Q: Which surface does the binder cover? The target is a VapC family toxin from a Deinococcus type II toxin-antitoxin system, and the binder is a 63-residue minibinder.

Target sequence: MSNLVIVDSDVWSEGFRKVQGEPTPHLLMLRQLVTEGRVQMLGCIRQEVLQGLKSAATFERIRDQLQAFPDVALTERDYERAAKFFNLCRSKGIQGSSTDFLICASSVSYGLPVLTKDKDFDLYAQHLPLQLVKV

Starting binder: MSISPEELARRIKQKFAELDFNEKLSDEEVEYIRSLIERAKEGEDLEEILEELEEFVRRVRER

Predicted complex (target, then binder):
């Protein structure tokens, strides 16, 4: 049984920023997951983390670290599931990004919980069979 | 032990992430561990690189 966790970009971004206070419980959990080898990366999360970086030196530093964590491939069915999740949440008045629903679909397809700071995921979990890590 | 260049490079990248998240590596330390990654990709001296990695990790954790 897999004990892997999908970690959303907002937690990664906190981990890469210079420390300006106490780490959140989310960052503490990420550090533990990295040490234990329990991170499952997704291509959309990798892109979102890296596209937010302004300098080439920072990009390369973080890219090299993220290459420790292979992506899992998404299938046609995974993208269709993400679209269904998007439409279902929209029908309930809950709007999210395409990336959010790729993460939700991946979580469901692989049976992996999501670690995120984004409270919108609490709303998604009311309507989707989404597992969230409690911190 | 029989490690491929790719697997060694991945292990170095994992240690890079572990150390940087916990210890915030200096620029000199970043340059060093990135040089280990590049040497591992070249495919020579893999056992020596592994030993150097283990020593580097210990030095960072002890500082």
């Amino acid at each position: 049984m897999s004990n892997l966790v999908i970690v959303d970009s907002d937690v990664w971004s906190e981990g890469f920023r210079k420390v300006q206070g106490e780490p959140t419980p989310h960052l503490l959990m990420l550090r533990q997951l990295v040490t234990e080898g329990r991170v499952q990366m997704l291509g959309c999360i990798r892109q979102e983390v890296l596209q937010g970086l302004k300098s080439a030196a920072t990009f390369e530093r973080i890219r090299d670290q993220l290459q420790a964590f292979p992506d899992v491939a998404l299938t046609e069915r995974d993208y269709e599931r993400a679209a269904k999740f998007f439409n279902l949440c929209r029908s309930k008045g809950i709007q999210g990004s395409s990336t959010d629903f790729l993460i939700c679909a991946s979580s469901v397809s692989y049976g992996l919980p999501v670690l995120t700071k984004d409270k919108d995921f609490d709303l998604y979990a009311q309507h989707l069979p989404l597992q969230l890590v409690k911190v | 032990m029989s490690i491929s260049p790719e697997e060694l490079a991945r292990r170095i990248k994992q240690k890079f992430a572990e150390l940087d998240f916990n210890e915030k590596l200096s620029d000199e330390e970043v340059e060093y561990i990135r040089s280990l990654i590049e040497r591992a990709k070249e495919g020579e001296d893999l056992e020596e690189i592994l030993e150097e990695l283990e020593e580097f990790v210990r030095r960072v954790r002890e500082r």

A: It covers helical stretches around the target's F16, V34 and Q65, plus adjoining loops. The binder's first helix makes most of the contact, joined by the following loop and second helix. Every structure and outcome here is predicted, and none comes from measurement.

Q: Binder A17, in the first helix, rests against target Q65 and F69. Does A17→V bind better or worse than the starting design?

A: Better, by prediction, so this mutant becomes the incumbent, the best design so far. Valine keeps both contacts and reaches target V34, probably filling spare hydrophobic space.

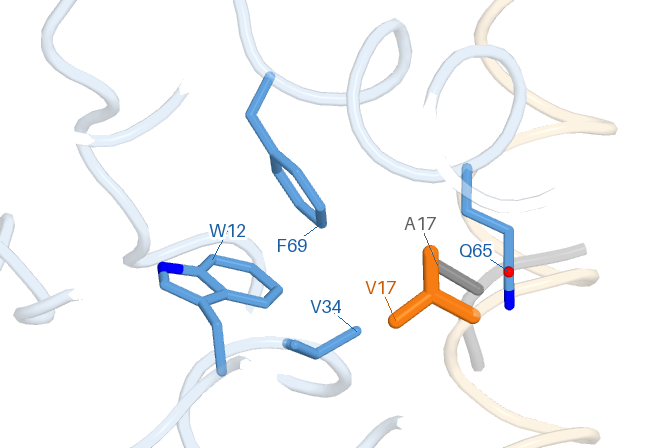
A17→V beside target V34, Q65 and F69, with the old side chain gray, the new one orange and target residues blue. Dashes in these pictures mark polar contacts in a single prediction; only those that persist from model to model count as bonds in the text.

Q: In the binder's loop, K24 hydrogen-bonds to the backbone of target G15 and R17. Is K24→F a poorer binder than the incumbent?

A: Yes, it is predicted to be poorer. The ring lies against target K18 but cannot donate those hydrogen bonds, a likely cost.

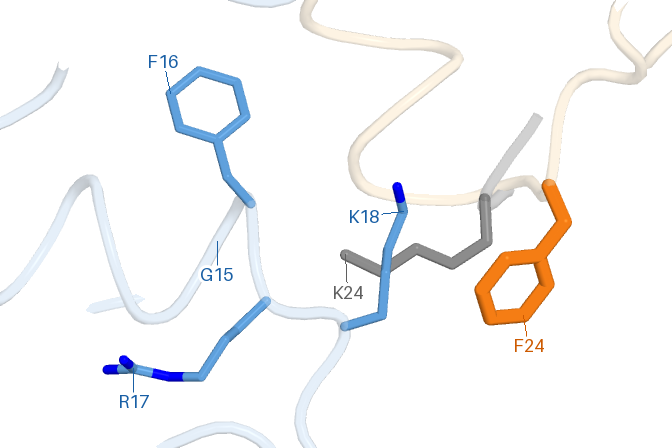
K24→F near target G15, R17 and K18.

Q: Binder Q14, in the first helix, hydrogen-bonds to the backbone of target V34. How would affinity compare with Q14→M?

A: Computed affinity is roughly unchanged, and the incumbent stays. Methionine trades the bond for packing against target A68 and F69, apparently an even exchange.

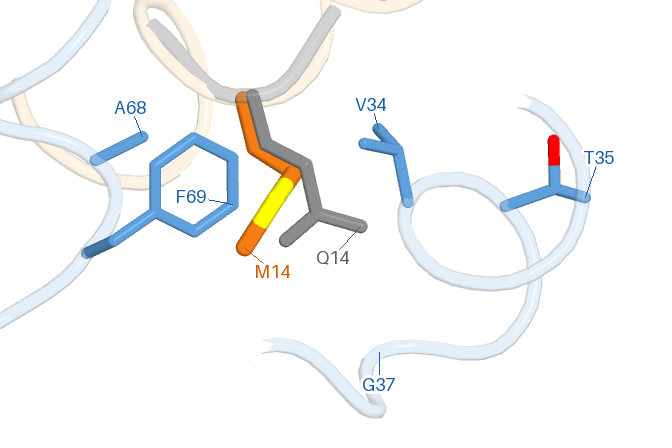
Q14→M near target V34, A68 and F69.

Q: Binder F16, also in the first helix, lies against target R61 and Q65. Is F16→R a gain or a loss?

A: A large predicted loss. Arginine forms a salt bridge with target D64, but the R61 contact goes, and binder K13 loses target Q67. The charge pair seems a poor substitute for the ring's packing.

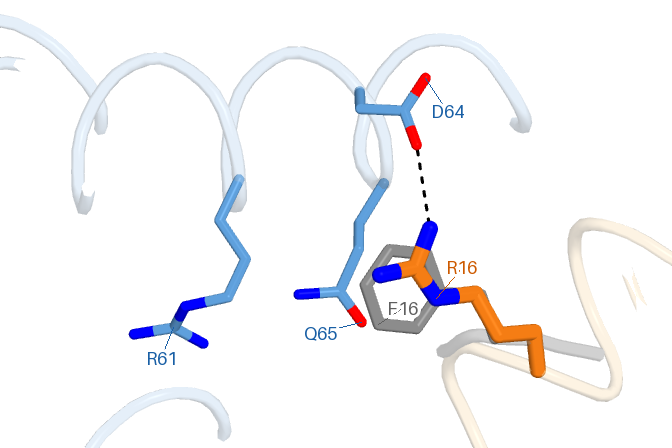
F16→R beside target R61, D64 and Q65.

Q: Take Q14→Y with Y32→F. Q14 bonds to the target's V34 backbone, while Y32, in the second helix, has no lasting contact. Better or worse?

A: Better in the model, and both mutations enter the incumbent. Y14 keeps the hydrogen bond and packs against target V34, A68 and F69, while F32 stays off the target. Y14 offers a plausible explanation, but the pairing prevents assigning credit.

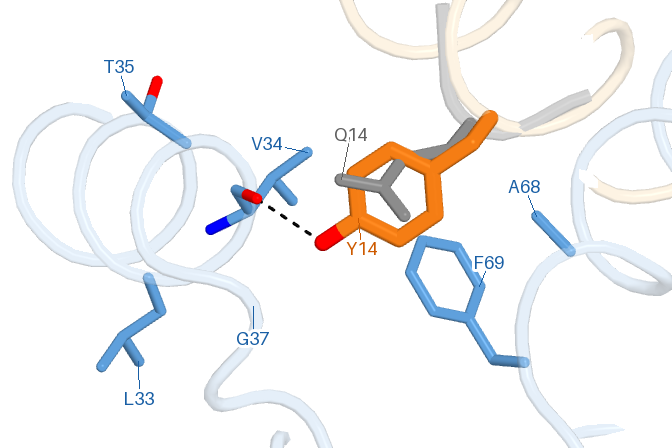
Q14→Y among target V34, A68 and F69.

Q: Binder N22, late in the first helix, grazes target R31, and loop residue L25 has no persistent contact. Is N22→Y with L25→W a poorer binder?

A: Yes, far poorer by prediction. The mutant cannot be placed reliably on the target, so contacts cannot say which mutation is responsible.

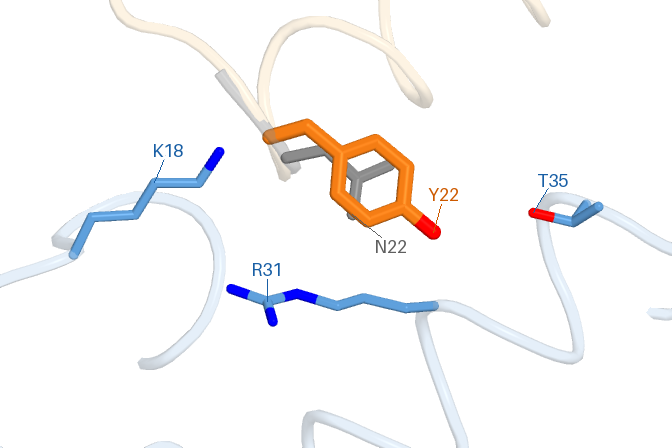
N22→Y with target K18, R31 and T35.

Q: Binder K24 bonds to the backbone of target G15 and R17 and touches Q20. How would affinity compare with K24→W?

A: Expected affinity is lower. Tryptophan rests on target K18 and Q20, but as with phenylalanine, the backbone bonds disappear and packing apparently cannot repay them.

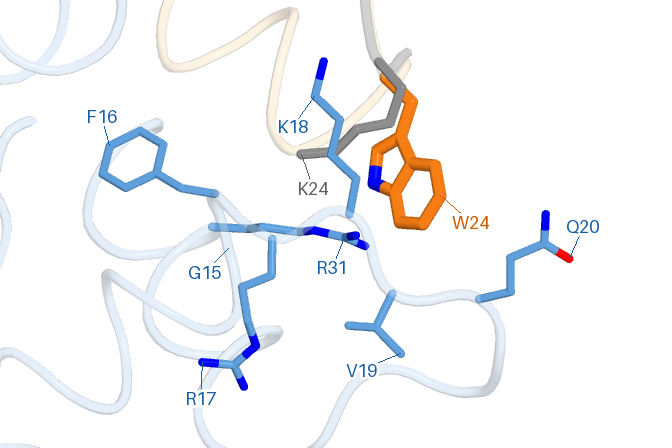
K24→W near target G15, R17, K18 and Q20.

Q: Binder Y14 bonds to target V34 and nestles against it, A68 and F69. Is Y14→R a gain or a loss?

A: A large computed loss. Arginine only brushes target V34, G37 and A68. A flexible, charged side chain probably suits this nonpolar patch badly.

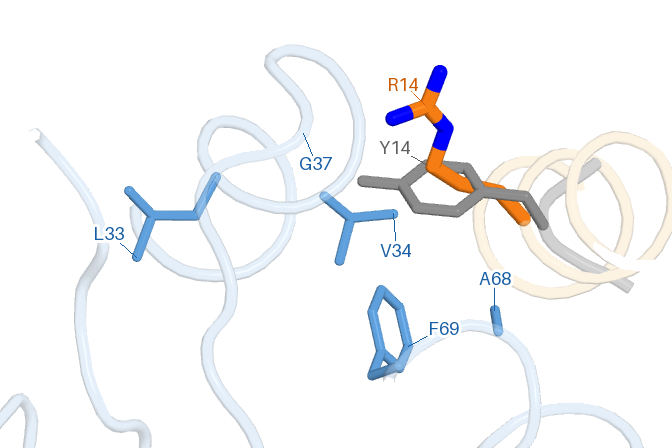
Y14→R near target V34, G37, A68 and F69.

Q: Binder V17 sits against target V34, Q65 and F69. Does V17→K bind better or worse?

A: Far worse, by prediction, with no dependable binding arrangement. Lysine would presumably force a long, charged side chain into a snug, largely hydrophobic space.

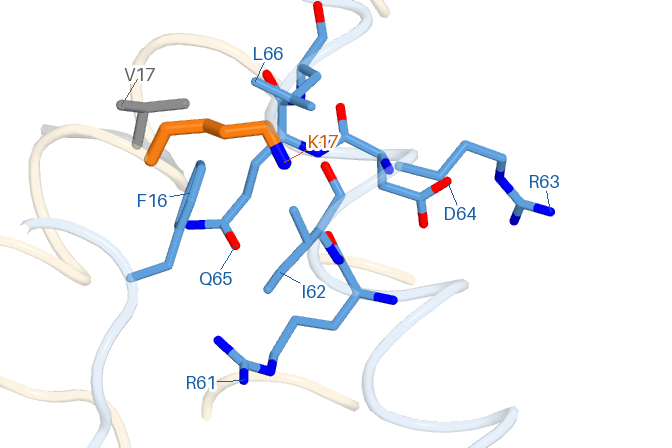
V17→K laid onto the earlier design's pose, near target F16, R61 and Q65.

Q: Binder L25 makes no consistent target contact. Is L25→F alone a poorer binder?

A: Yes, it is modelled as far poorer. F25 also stays off the target, but binder K24 loses both backbone bonds and binder D27 loses its salt bridge to target K18. The ring may reshape the loop.

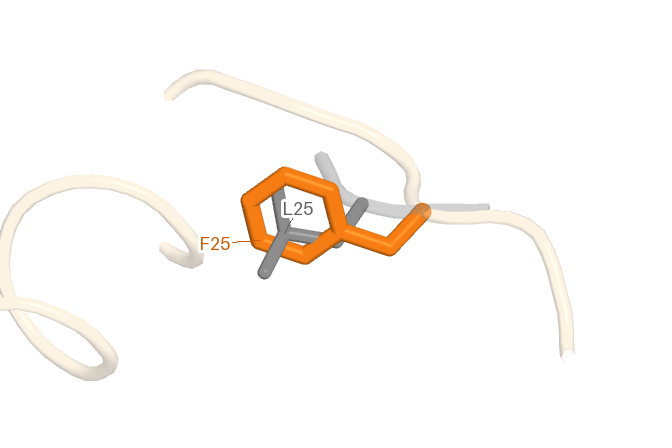
L25→F, with no target residue close enough to draw.

Q: Y14→F removes the hydroxyl from the binder ring that meets target V34, A68 and F69. How would affinity compare?

A: Predicted affinity is lower. Phenylalanine touches target V34, G37 and F69 but makes no backbone bond. Together with the glutamine and methionine results, this suggests the position benefits from bonding and packing at once.

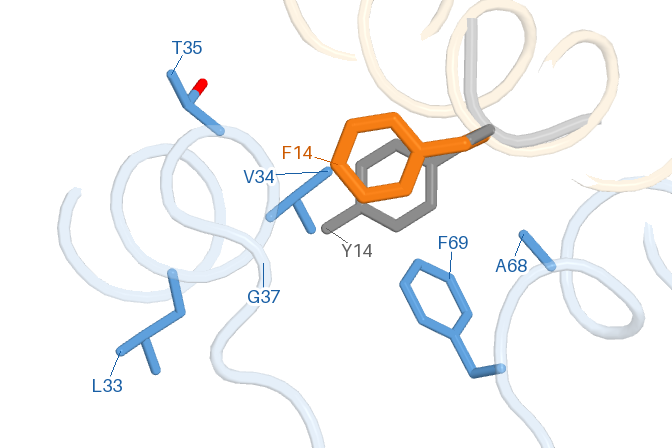
Y14→F near target V34, G37, A68 and F69.

Q: Binder F16 contacts target R61 and Q65, and K24 holds the target loop's backbone. Is F16→I with K24→R a gain or a loss?

A: A large loss, as modelled. I16 keeps only Q65, while R24 gives up the backbone bonds and approaches target R31, another positive charge. Either mutation could be responsible, or both.

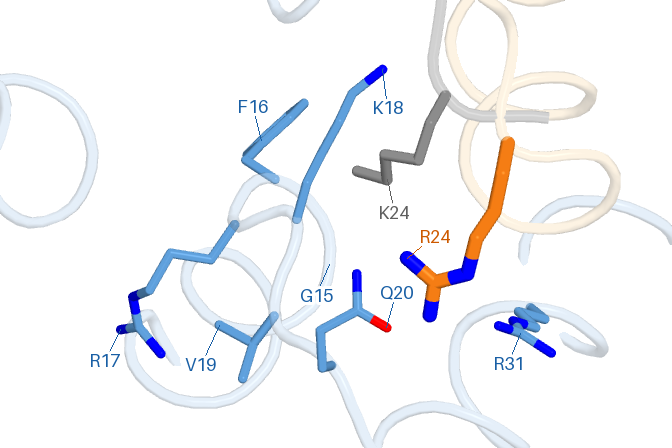
K24→R near target G15, R17 and R31.

Q: Binder E18, in the first helix, just skims target V34 and T35. Does E18→F bind better or worse?

A: Much worse, by prediction. The ring settles against target T35, and the contacts do not explain so large a drop.

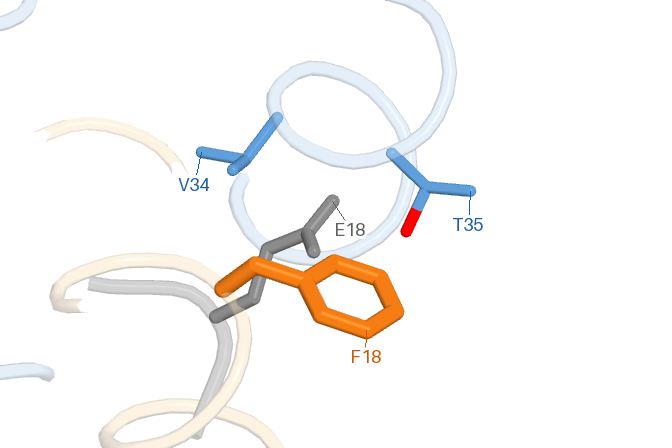
E18→F beside target V34 and T35.

Q: Binder F21, in the same helix, lies among target W12, G15, F16, L30 and R31, with a backbone hydrogen bond to R31. Is F21→L a poorer binder?

A: No, it is predicted to bind better and becomes the incumbent. Leucine keeps target G15, F16, L30 and the backbone bond. Binder V17 now reaches target F16, and binder F16 and E18 reach target D64 and V34, so the smaller side chain may let the helix seat more closely.

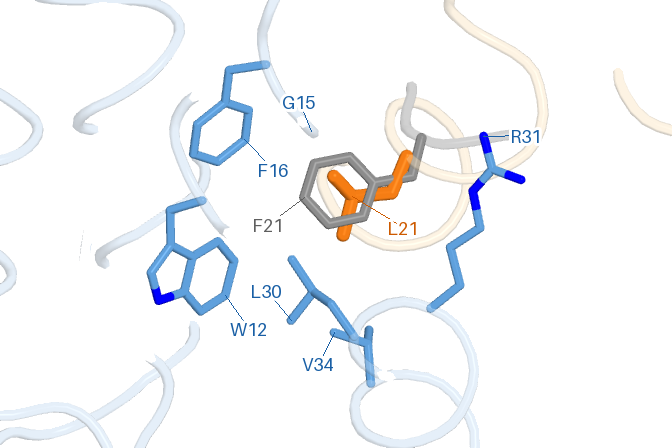
F21→L among target W12, G15, F16, L30 and R31.

Q: Binder D20, next door, touches and hydrogen-bonds to target Q65. How would affinity compare with D20→E?

A: It is comparable in the model, so D20 stays. Glutamate loses the bond but packs against target F16 as well as Q65, which may compensate.

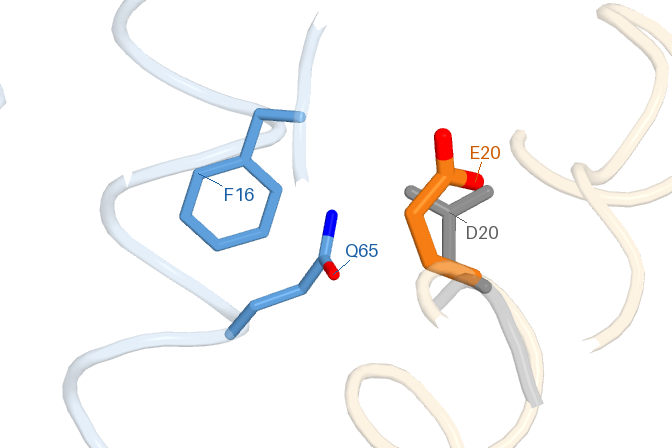
D20→E beside target F16 and Q65.

Q: Binder F16 now covers target R61, D64 and Q65, and K24 bonds to target G15 and R17. Is F16→W with K24→Q a gain or a loss?

A: A predicted wash, so neither is kept. W16 covers the same residues. Q24 swaps the backbone bonds for contact with target K18, which also gains a salt bridge from binder D20. The mutations could be individually neutral or offset each other.

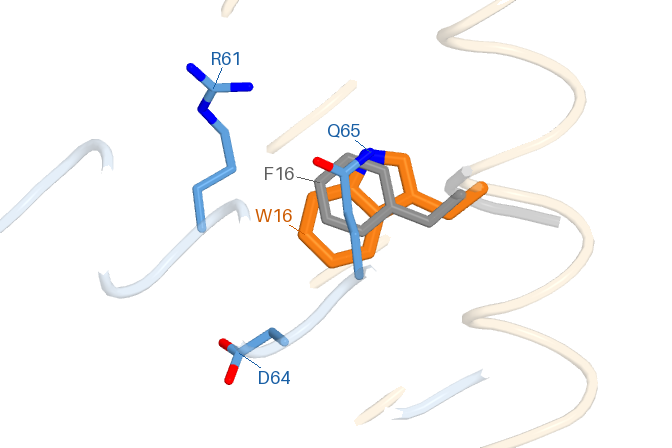
F16→W beside target R61, D64 and Q65.

Q: Binder R11, in the first helix, has no stable target contact. Does R11→K bind better or worse?

A: Neither; predicted binding is about equal, and R11 stays. Lysine preserves the charge and likewise stays off the target, which probably explains the tolerance.

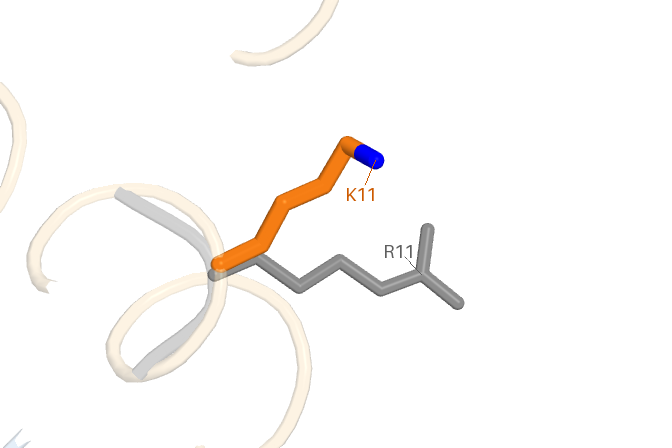
R11→K, with no target residue near enough to show.

Q: In the second helix, binder R34 forms salt bridges with target E60 and D64, close to the positive R63. Is R34→F a poorer binder?

A: Yes, poorer by prediction. The ring packs against target R61 and D64, but the two salt bridges were probably worth more, despite the nearby like charge.

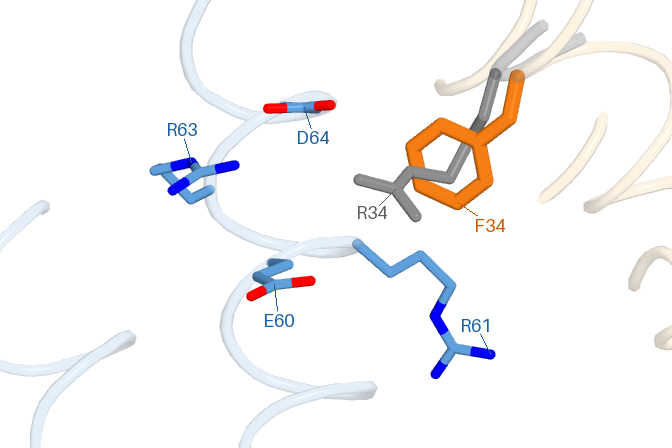
R34→F near target E60, R61, R63 and D64.

Q: Binder E6, early in the first helix, has no regular target contact. How would affinity compare with E6→A?

A: Expected affinity is about the same, and E6 stays. Alanine makes no contact either, consistent with a position outside the interface.

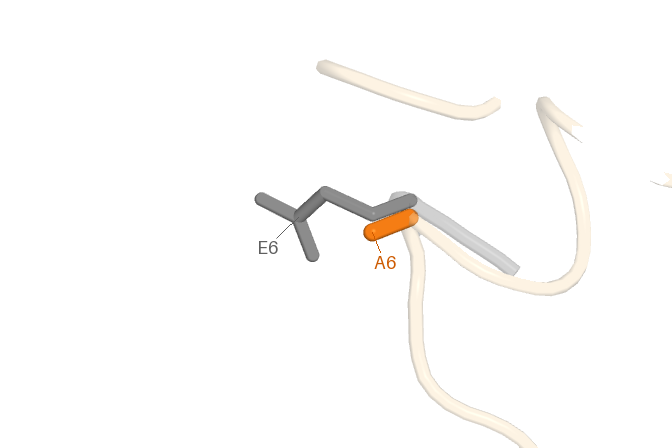
E6→A, with no target residue within drawing range.

Q: Which design is best overall?

A: The one carrying Q14→Y, A17→V, F21→L and Y32→F. It is predicted to bind far better than the start, with a confidently modelled interface.

Final binder: MSISPEELARRIKYKFVELDLNEKLSDEEVEFIRSLIERAKEGEDLEEILEELEEFVRRVRER

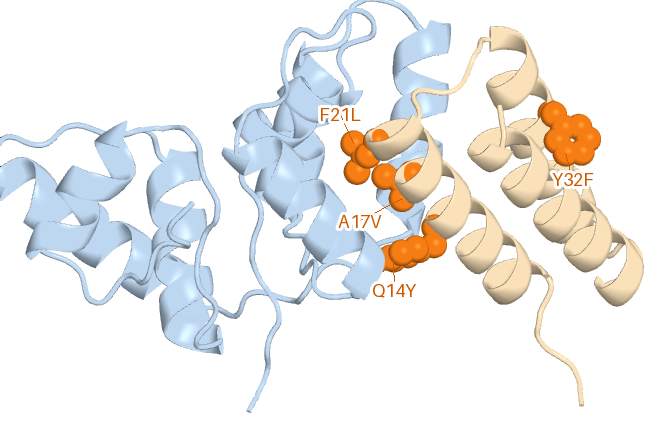
The whole final complex, with the target pale blue, the binder pale orange and side chains that differ from the start as orange spheres.

Q: What does this target want from a binder?

A: The predictions favor a closely fitted, mostly hydrophobic face on the binder's first helix. That means tyrosine at 14 to pack against target V34, A68 and F69 while bonding to the backbone, an aromatic ring at 16 over target R61 and Q65, valine at 17 against target F69, and leucine at 21 beside target F16 and L30.

Around that core, they favor lysine at 24 for the target loop's backbone and arginine at 34 for target E60 and D64. Binder R10 and K13 also contact the target around A68, though neither is varied here. Positions 6, 11 and 20 tolerate the mutations tried.

The predictions argue against positive charges at binder positions 14, 16 and 17, and against aromatic replacements at 18, 24, 25 and 34. Extra bulk seems useful only where the target has room and existing polar contacts survive.